A binder at this site had to solve a mixed chemical problem: the target, a toxin from Pseudomonadota, presented greasy side chains and strand backbone, with acidic residues on one flank and basic ones on another. All structures and outcomes here are computational predictions, and none was measured.

Target sequence: MKGYVLSKAAVADLDDIWDYTFDNWGQEQADRYVNDIRKACEALGLGQRSGRPIDDIWPGLFKLAINSHFLFYRALEDGRAGIVRILHKRMNVEARLGDTPLH

Starting nanobody: QVQLVESGGGLVRTGGSLRLSCAASGSISRLDEVKWYRQAPGLQREWIATIYGRNRKFYASSVEGRFTGSRENEETVYLYLNNLEPEDTAVYYCEVFSWRDERDYWGQGTQVTVSS

Computed backbone of the complex, before any changes:
């Protein structure tokens, strides 16, 4: 069975995305938006979608666009997608990835 | 090292309810993302719910509206199973992935049996 796992930072990113979406558009939109992100994570884990490598910033890391965000992930040894961060497209990606724990 | 214990399974009639729990034992980190799966005899394991963050949840369509996840605290989550049907009969497992160890931790499972 393939799939995805969320890092601690990615979990926090999702909490923040839900809160922001809720504050601006309400619960139904927040639930839908975050569930779309989950479906994209599942598609990565199943090999149905794939991101672009960003080895010049972080060797072995990939990014996939989803709505207004990027999913940053690496392939795990067991074939799952390890979601490292979920960042808004307008953020300074290099700075935010640099702050992400390697472990 | 994370160790997980599921509990709360049992025999229940169609339409009944159960509360499953997934508890981390020992001195361990917060359970940031807990996934629930079930497996009926002869079938593949099926993801049914994820509880993550402060108290956010995802559900598989097969259980949405009937099952509800809830975080009790940083070490324990619940899965409330309502309006149970014979097709819900399975062993239910919780799973946590450790980024430090790059491995899954699974409980031993708790049996849920729904009779007609």
């Amino acid at each position: 069975m393939k799939g995805y796992v969320l890092s601690k930072a990615a979990v926090a990113d999702l909490d923040d995305i839900w809160d922001y979406t809720f504050d601006n558009w309400g619960q139904e939109q927040a639930d839908r938006y975050v569930n779309d992100i989950r479906k994209a994570c599942e598609a990565l884990g199943l090999g149905q979608r794939s991101g672009r490598p960003i080895d010049d910033i972080w060797p072995g890391l990939f990014k996939l666009a989803i709505n207004s965000h990027f999913l940053f992930y690496r392939a795990l040894e067991d074939g799952r997608a390890g979601i490292v961060r979920i960042l808004h497209k307008r953020m300074n990606v290099e700075a935010r990835l640099g702050d992400t724990p390697l472990h | 090292q994370v160790q997980l214990v599921e509990s709360g399974g049992g025999l229940v009639r169609t339409g009944g309810s159960l509360r499953l729990s997934c508890a981390a034992s020992g001195s361990i980190s917060r359970l940031d993302e807990v996934k629930w799966y079930r497996q009926a005899p002869g079938l593949q394991r099926e993801w049914i719910a994820t509880i993550y963050g402060r108290n956010r949840k995802f559900y598989a369509s097969s259980v949405e509206g009937r099952f509800t996840g809830s975080r009790e605290n940083e070490e324990t989550v619940y899965l409330y199973l309502n309006n149970l049907e014979p097709e819900d009969t399975a062993v239910y497992y919780c799973e946590v992935f450790s980024w430090r160890d790059e491995r899954d931790y699974w409980g031993q499972g708790t049996q849920v049996t729904v009779s007609s």

Numbering is sequential along each chain, without antibody conventions. Every mutation was made in the binder, on the current lead, which was initially the starting nanobody.

The first trial was p.Gly53Pro/p.Phe97Tyr/p.Asp104Lys. Gly53 in CDR2 grazed target Val11 and Asp15; in CDR3, Phe97 lay against target Val5, Leu76 and Arg80, while Asp104 paired with that arginine near target Asp78. The predicted consequence for complex formation was a large loss. No reliable pose emerged, perhaps partly because lysine would repel Arg80.

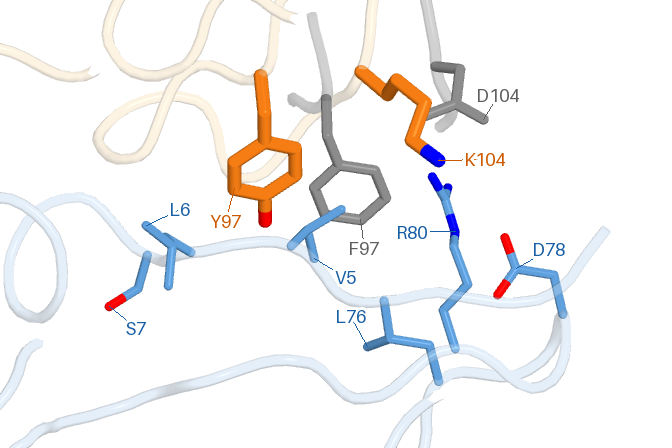
p.Phe97Tyr/p.Asp104Lys overlaid on the earlier pose near target Val5, Leu76 and Arg80, with old side chains gray, new ones orange and target residues blue. The close-ups each come from a single predicted structure, whose polar contacts are dashed; the text goes by what most predictions agree on, which may be fewer bonds.

Next, p.Asn55Arg replaced a CDR2 residue with no stable target contact. Modelling placed it far below the current lead. The complex became uncertain, which the original contacts did not explain.

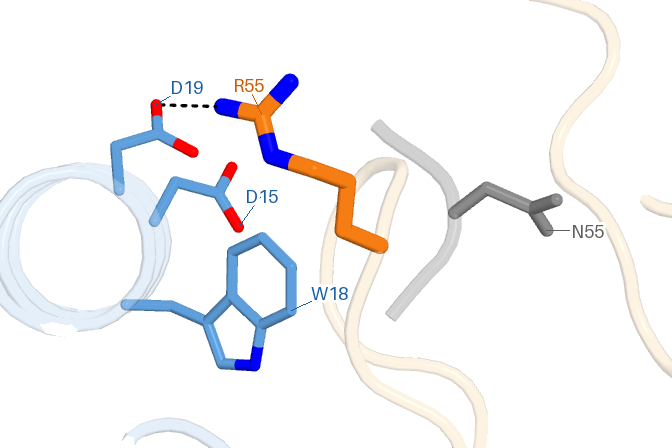
p.Asn55Arg with target Asp15, Trp18 and Asp19.

In p.Tyr52Asp/p.Arg56Met/p.Asp104Thr, Tyr52 of CDR2 had touched target Leu14, Arg56 had paired with target Asp15 and Asp19 while resting on Trp18, and Asp104 had paired with target Arg80. Predicted affinity fell sharply. No dependable pose remained; losing an aromatic contact and several salt bridges together may have been too much.

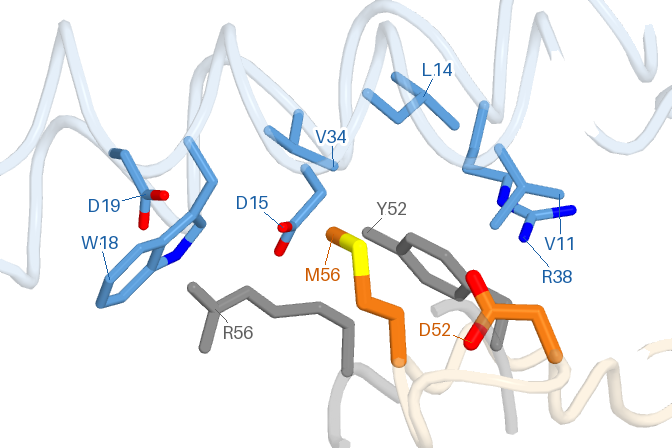
p.Tyr52Asp/p.Arg56Met with target Leu14, Asp15, Trp18 and Asp19.

The mutation p.Glu33Gln altered a CDR1 residue that lay against target Leu6 and hydrogen-bonded to its backbone. The computed result was a large loss. The model could not settle on a pose, and since glutamine can also hydrogen-bond, the contacts offered no clear reason.

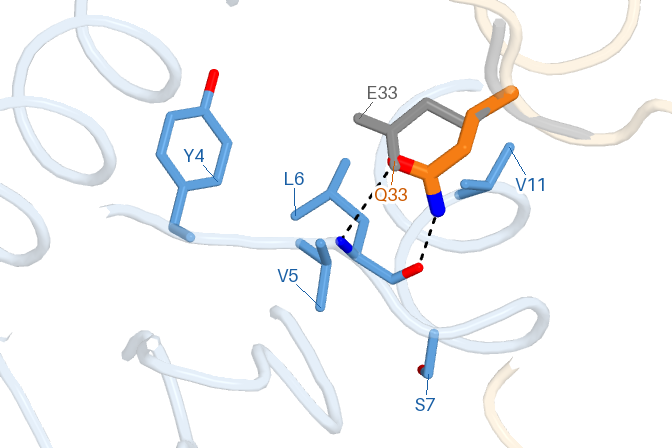
p.Glu33Gln with target Val5, Leu6 and Ser7.

Nearby, p.Lys35His replaced a lysine bonded to the backbone of target Tyr4. It ranked far below the current lead in the prediction. No trustworthy pose was found; the shorter histidine possibly could not reach that backbone.

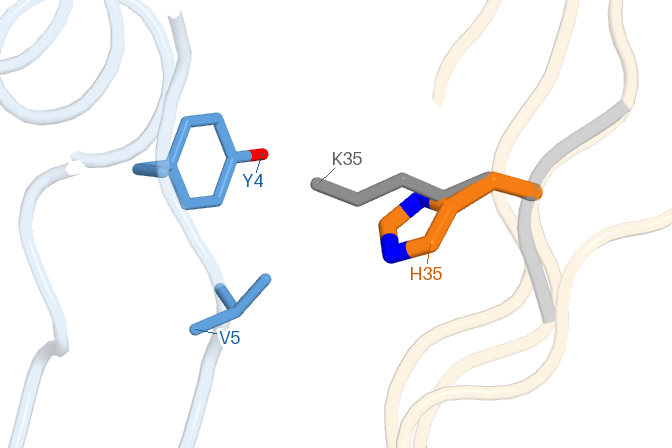
p.Lys35His overlaid on the earlier pose beside target Tyr4 and Val5.

With p.Arg54Asp, the trial addressed a CDR2 arginine that formed salt bridges with target Asp15 and Asp19, also resting on Asp15 and bonding to it through its own backbone. Expected affinity dropped steeply. The pose was unresolved, plausibly because a new carboxylate faced two others.

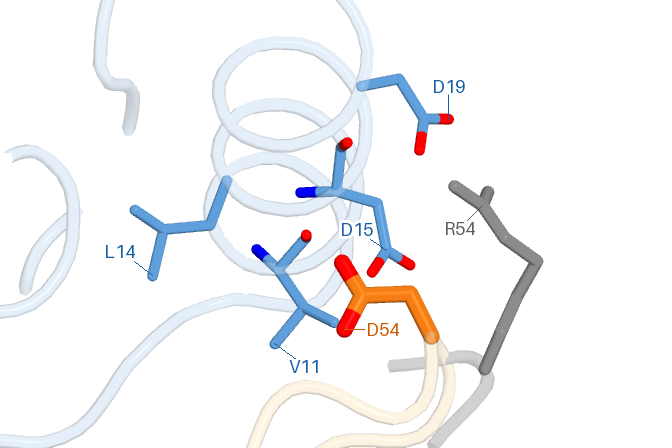
p.Arg54Asp overlaid on the earlier pose near target Asp15 and Asp19.

The mutation p.Arg56Leu exchanged the other arginine paired with those aspartates, the one resting on target Trp18. The predicted effect on complex formation was a loss. Leucine contacted target Leu14, Asp15, Trp18 and Val34, while binder Tyr52 left Leu14 for target Tyr4, Leu6 and Val11. This packing apparently did not repay the lost salt bridges and other contacts.

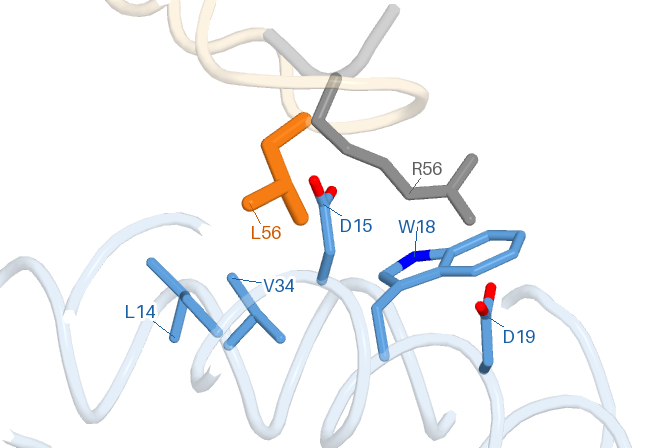
p.Arg56Leu with target Leu14, Asp15, Trp18 and Val34.

Then came p.Asp32Leu/p.Phe58Glu/p.Glu102Trp. Asp32 in CDR1 had touched target Lys8, Phe58 in CDR2 had covered target Val34, Asn35 and Arg38, and Glu102 in CDR3 had paired with target Arg74. Modelling put the variant far beneath the current lead. It had no credible pose, and any of the three changes could have been responsible.

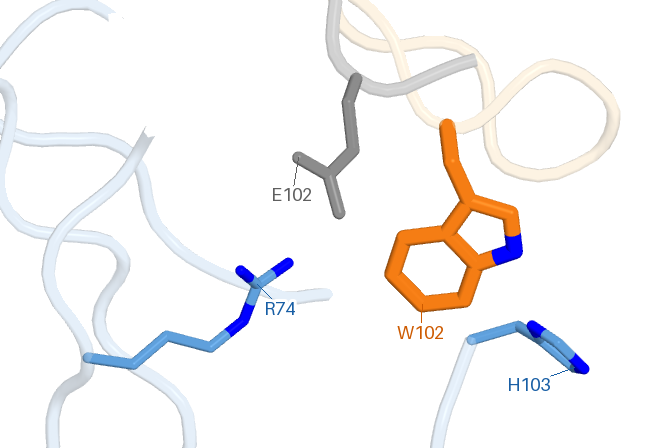
p.Glu102Trp overlaid on the earlier pose near target Arg74 and His103.

The trial of p.Glu33Tyr returned to the glutamate bonded to the backbone of target Leu6. Predicted affinity decreased greatly. The binder could not be placed reliably; a ring may have crowded the strand, although the smaller glutamine had also fared badly.

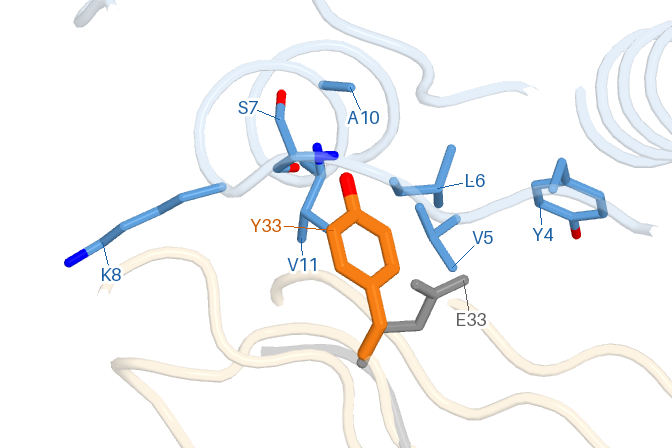
p.Glu33Tyr overlaid on the earlier pose near target Leu6, Ser7 and Val11.

In p.Tyr52Trp/p.Gly53Leu/p.Glu95Met, the old residues had respectively touched target Leu14, brushed target Val11 and Asp15, and, from CDR3, paired with target Arg80. The modelled consequence was a heavy loss. The pose was uncertain, with added CDR2 bulk and the missing salt bridge both possible causes.

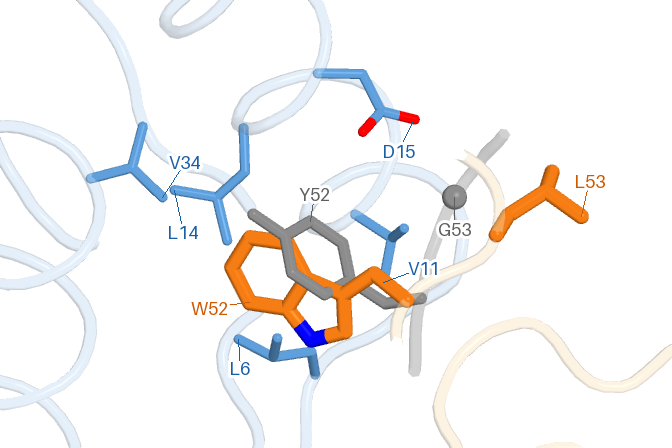
p.Tyr52Trp/p.Gly53Leu with target Val11, Leu14 and Asp15.

The combination p.Phe58Tyr/p.Glu95Ala/p.Phe97Leu altered the ring over target Val34, Asn35 and Arg38, the acid paired with target Arg80, and the ring on target Val5, Leu76 and Arg80. Its computed standing was far below the current lead. No convincing pose appeared, perhaps because two partners of Arg80 shrank at once.

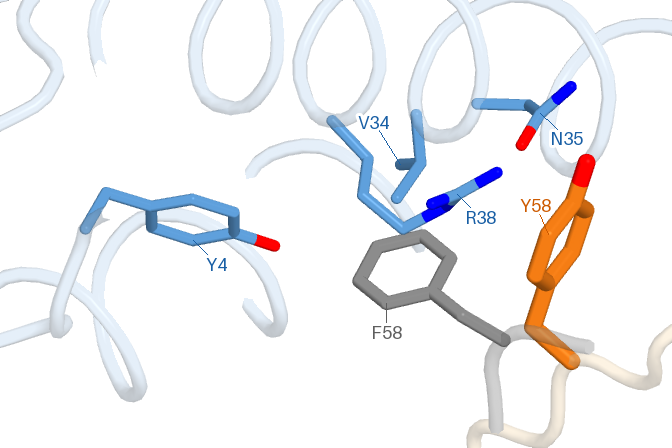
p.Phe58Tyr with target Val34, Asn35 and Arg38.

Next, p.Tyr52Glu/p.Gly53Ala/p.Phe97Trp changed the residues by target Leu14, by target Val11 and Asp15, and by target Val5, Leu76 and Arg80, respectively. Expected affinity fell a long way. The arrangement was unresolved; an acid beside nonpolar Leu14 was one suspect among three.

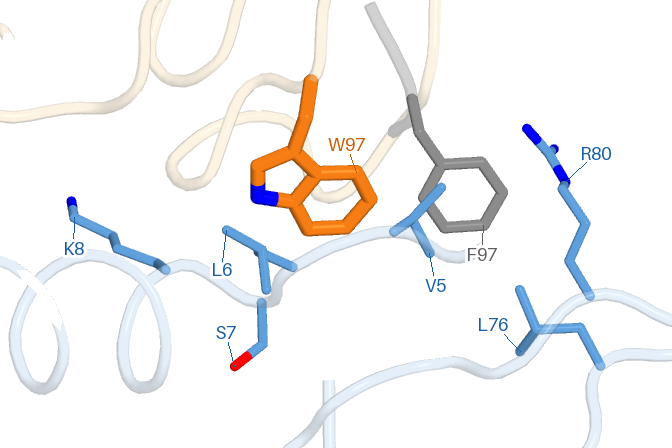
p.Phe97Trp overlaid on the earlier pose near target Val5, Leu76 and Arg80.

The trial of p.Glu33Gln/p.Arg56Ile/p.Asp101Glu changed the partner of target Leu6, an arginine engaging target Asp15, Asp19 and Trp18, and a CDR3 residue without lasting contact. The predicted consequence was a gain, and this became the current lead. Gln33 kept the Leu6 contacts, Glu101 stayed unengaged, and Ile56 nestled against target Leu14, Trp18 and Val34. Binder Tyr52 gained a hydrogen bond to target Tyr4 and contact with Leu6, and binder Asn55 met Trp18, although binder Glu95 lost its salt bridge. Hydrophobic packing may have helped, but glutamine at 33 and leucine at 56 had each lost alone, so no single mutation could take the credit.

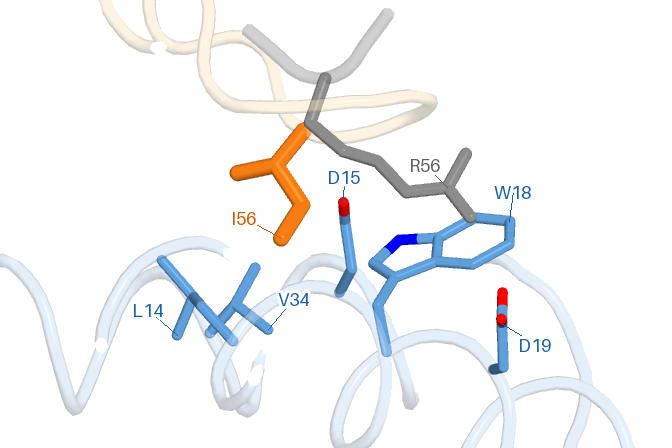
p.Arg56Ile with target Leu14, Trp18 and Val34.

On that background came p.Arg30Lys/p.Asn55Glu/p.Phe58Tyr. Arg30 in CDR1 had no stable contact, Asn55 touched target Trp18, and Phe58 covered target Val34, Asn35 and Arg38. Modelling placed it below the current lead. Lys30 skimmed target Lys8, Glu55 stayed on Trp18, and Tyr58 added a hydrogen bond to the Val34 backbone. Glutamate near the target's acidic patch may have offset that bond.

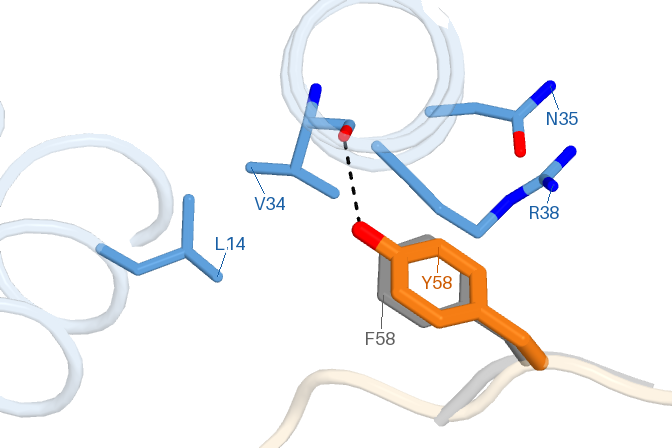
p.Phe58Tyr with target Leu14, Val34, Asn35 and Arg38.

The mutation p.Leu31Phe enlarged a CDR1 residue lacking any persistent contact. Predicted affinity decreased. The ring only grazed target Lys8, and despite new contacts elsewhere, binder Tyr52 lost its hold on target Tyr4 and Leu14, which may explain the decline.

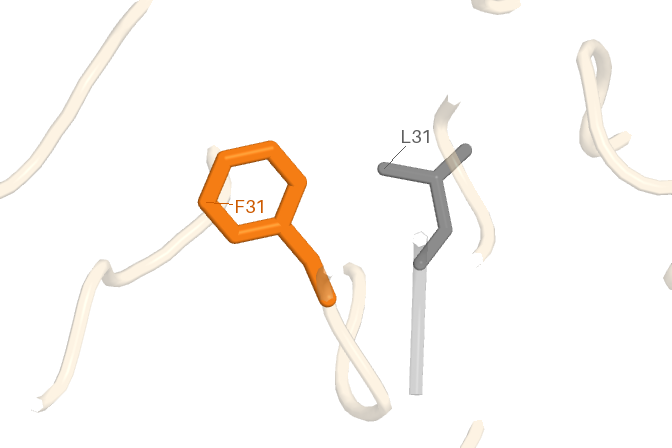
p.Leu31Phe, with no target residue close enough to draw.

In p.Glu102Tyr, the old glutamate had paired with target Arg74 and bonded to the backbone of target Glu77, close to that residue's like charge. The computed result was a loss. Tyrosine kept the backbone bond and leaned on target Leu76, but the salt bridge vanished and binder Phe97 left Leu76. The charge pair was probably worth more than the ring.

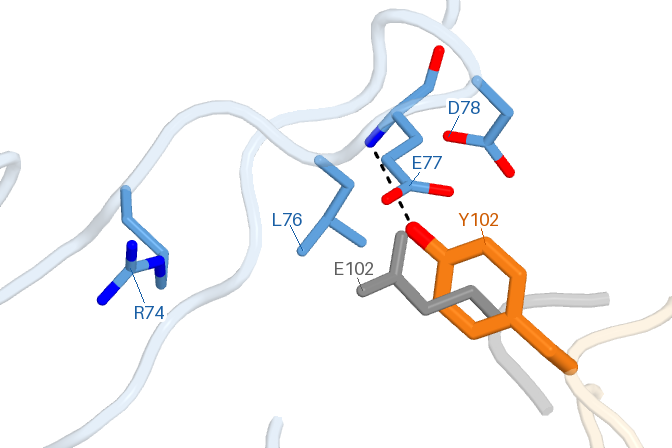
p.Glu102Tyr with target Arg74, Leu76 and Glu77.

The mutation p.Arg30Leu replaced the CDR1 arginine that had no stable partner. The prediction put it above the current lead, which it replaced. Leucine was equally unengaged, and binder Trp99 lost a hydrogen bond to the backbone of target Leu102, so the contacts did not explain the gain.

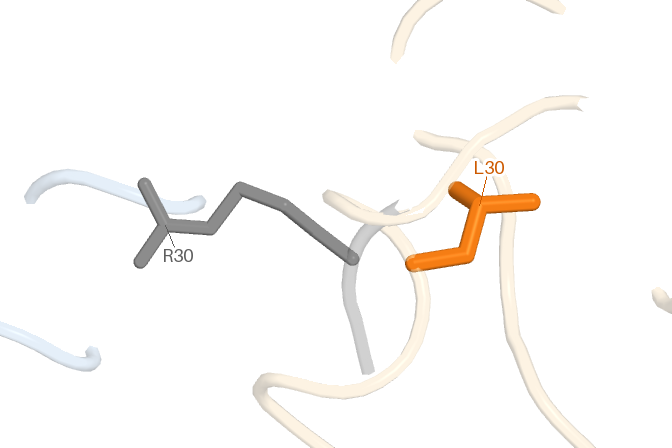
p.Arg30Leu, with the old binder overlaid on the new pose and no target residue close enough to draw.

Then p.Phe58Leu trimmed the ring covering target Val34, Asn35 and Arg38. Expected affinity decreased. Leucine reached only Arg38, and binder Trp99 lost contact with target Val84; the smaller side chain probably covered too little of the helix.

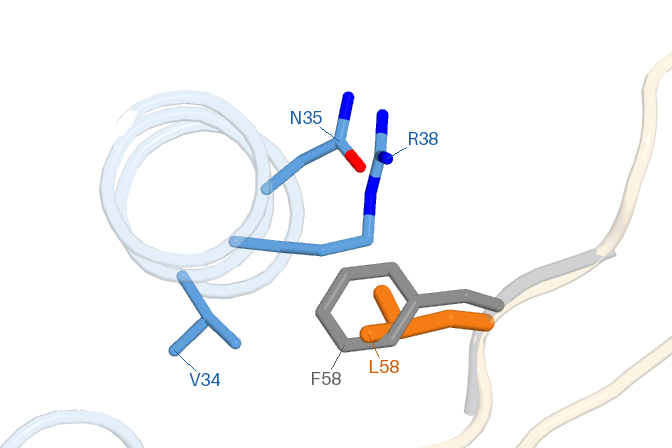
p.Phe58Leu with target Val34, Asn35 and Arg38.

The best design overall carried p.Arg30Leu/p.Glu33Gln/p.Arg56Ile/p.Asp101Glu. It was predicted to improve on the start, with a moderately confident interface.

Final nanobody: QVQLVESGGGLVRTGGSLRLSCAASGSISLLDQVKWYRQAPGLQREWIATIYGRNIKFYASSVEGRFTGSRENEETVYLYLNNLEPEDTAVYYCEVFSWREERDYWGQGTQVTVSS

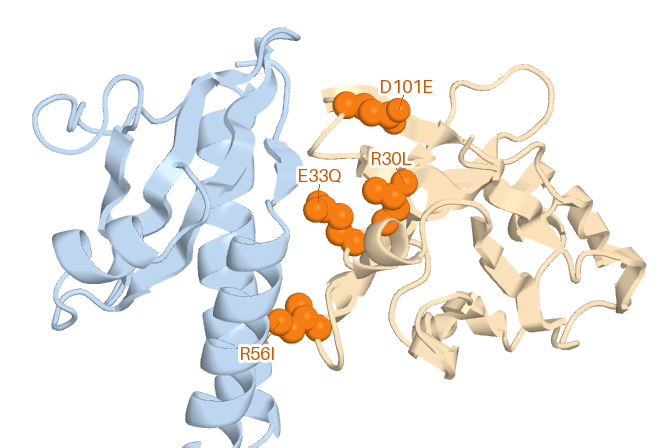
The final complex, with the target pale blue, the binder pale orange and side chains differing from the start as orange spheres.

For this target, the predictions favored hydrophobic packing flanked by matched charges. On the helices, they favored binder Tyr52 against target Tyr4, Leu6 and Leu14, a positive Arg54 facing target Asp15 and Asp19, and an aromatic Phe58 over target Val34, Asn35 and Arg38. Binder Ile56 suited target Leu14, Trp18 and Val34, though it was tested only alongside Gln33 and Glu101.

Along the strands, the favored design bonded Gln33 to the backbone of target Leu6, laid Phe97 and the never-mutated Trp99 around target Val5, and set the acids Glu102 and Asp104 against target Arg74 and Arg80. The predictions argued against reversing the charge at binder position 54, trading the acid at 102 for a ring, shrinking 58, adding bulk at 31, 33 or 55, and placing histidine at 35. They also cautioned against judging a mutation apart from its background, since glutamine at 33 lost heavily alone yet belonged to the best design.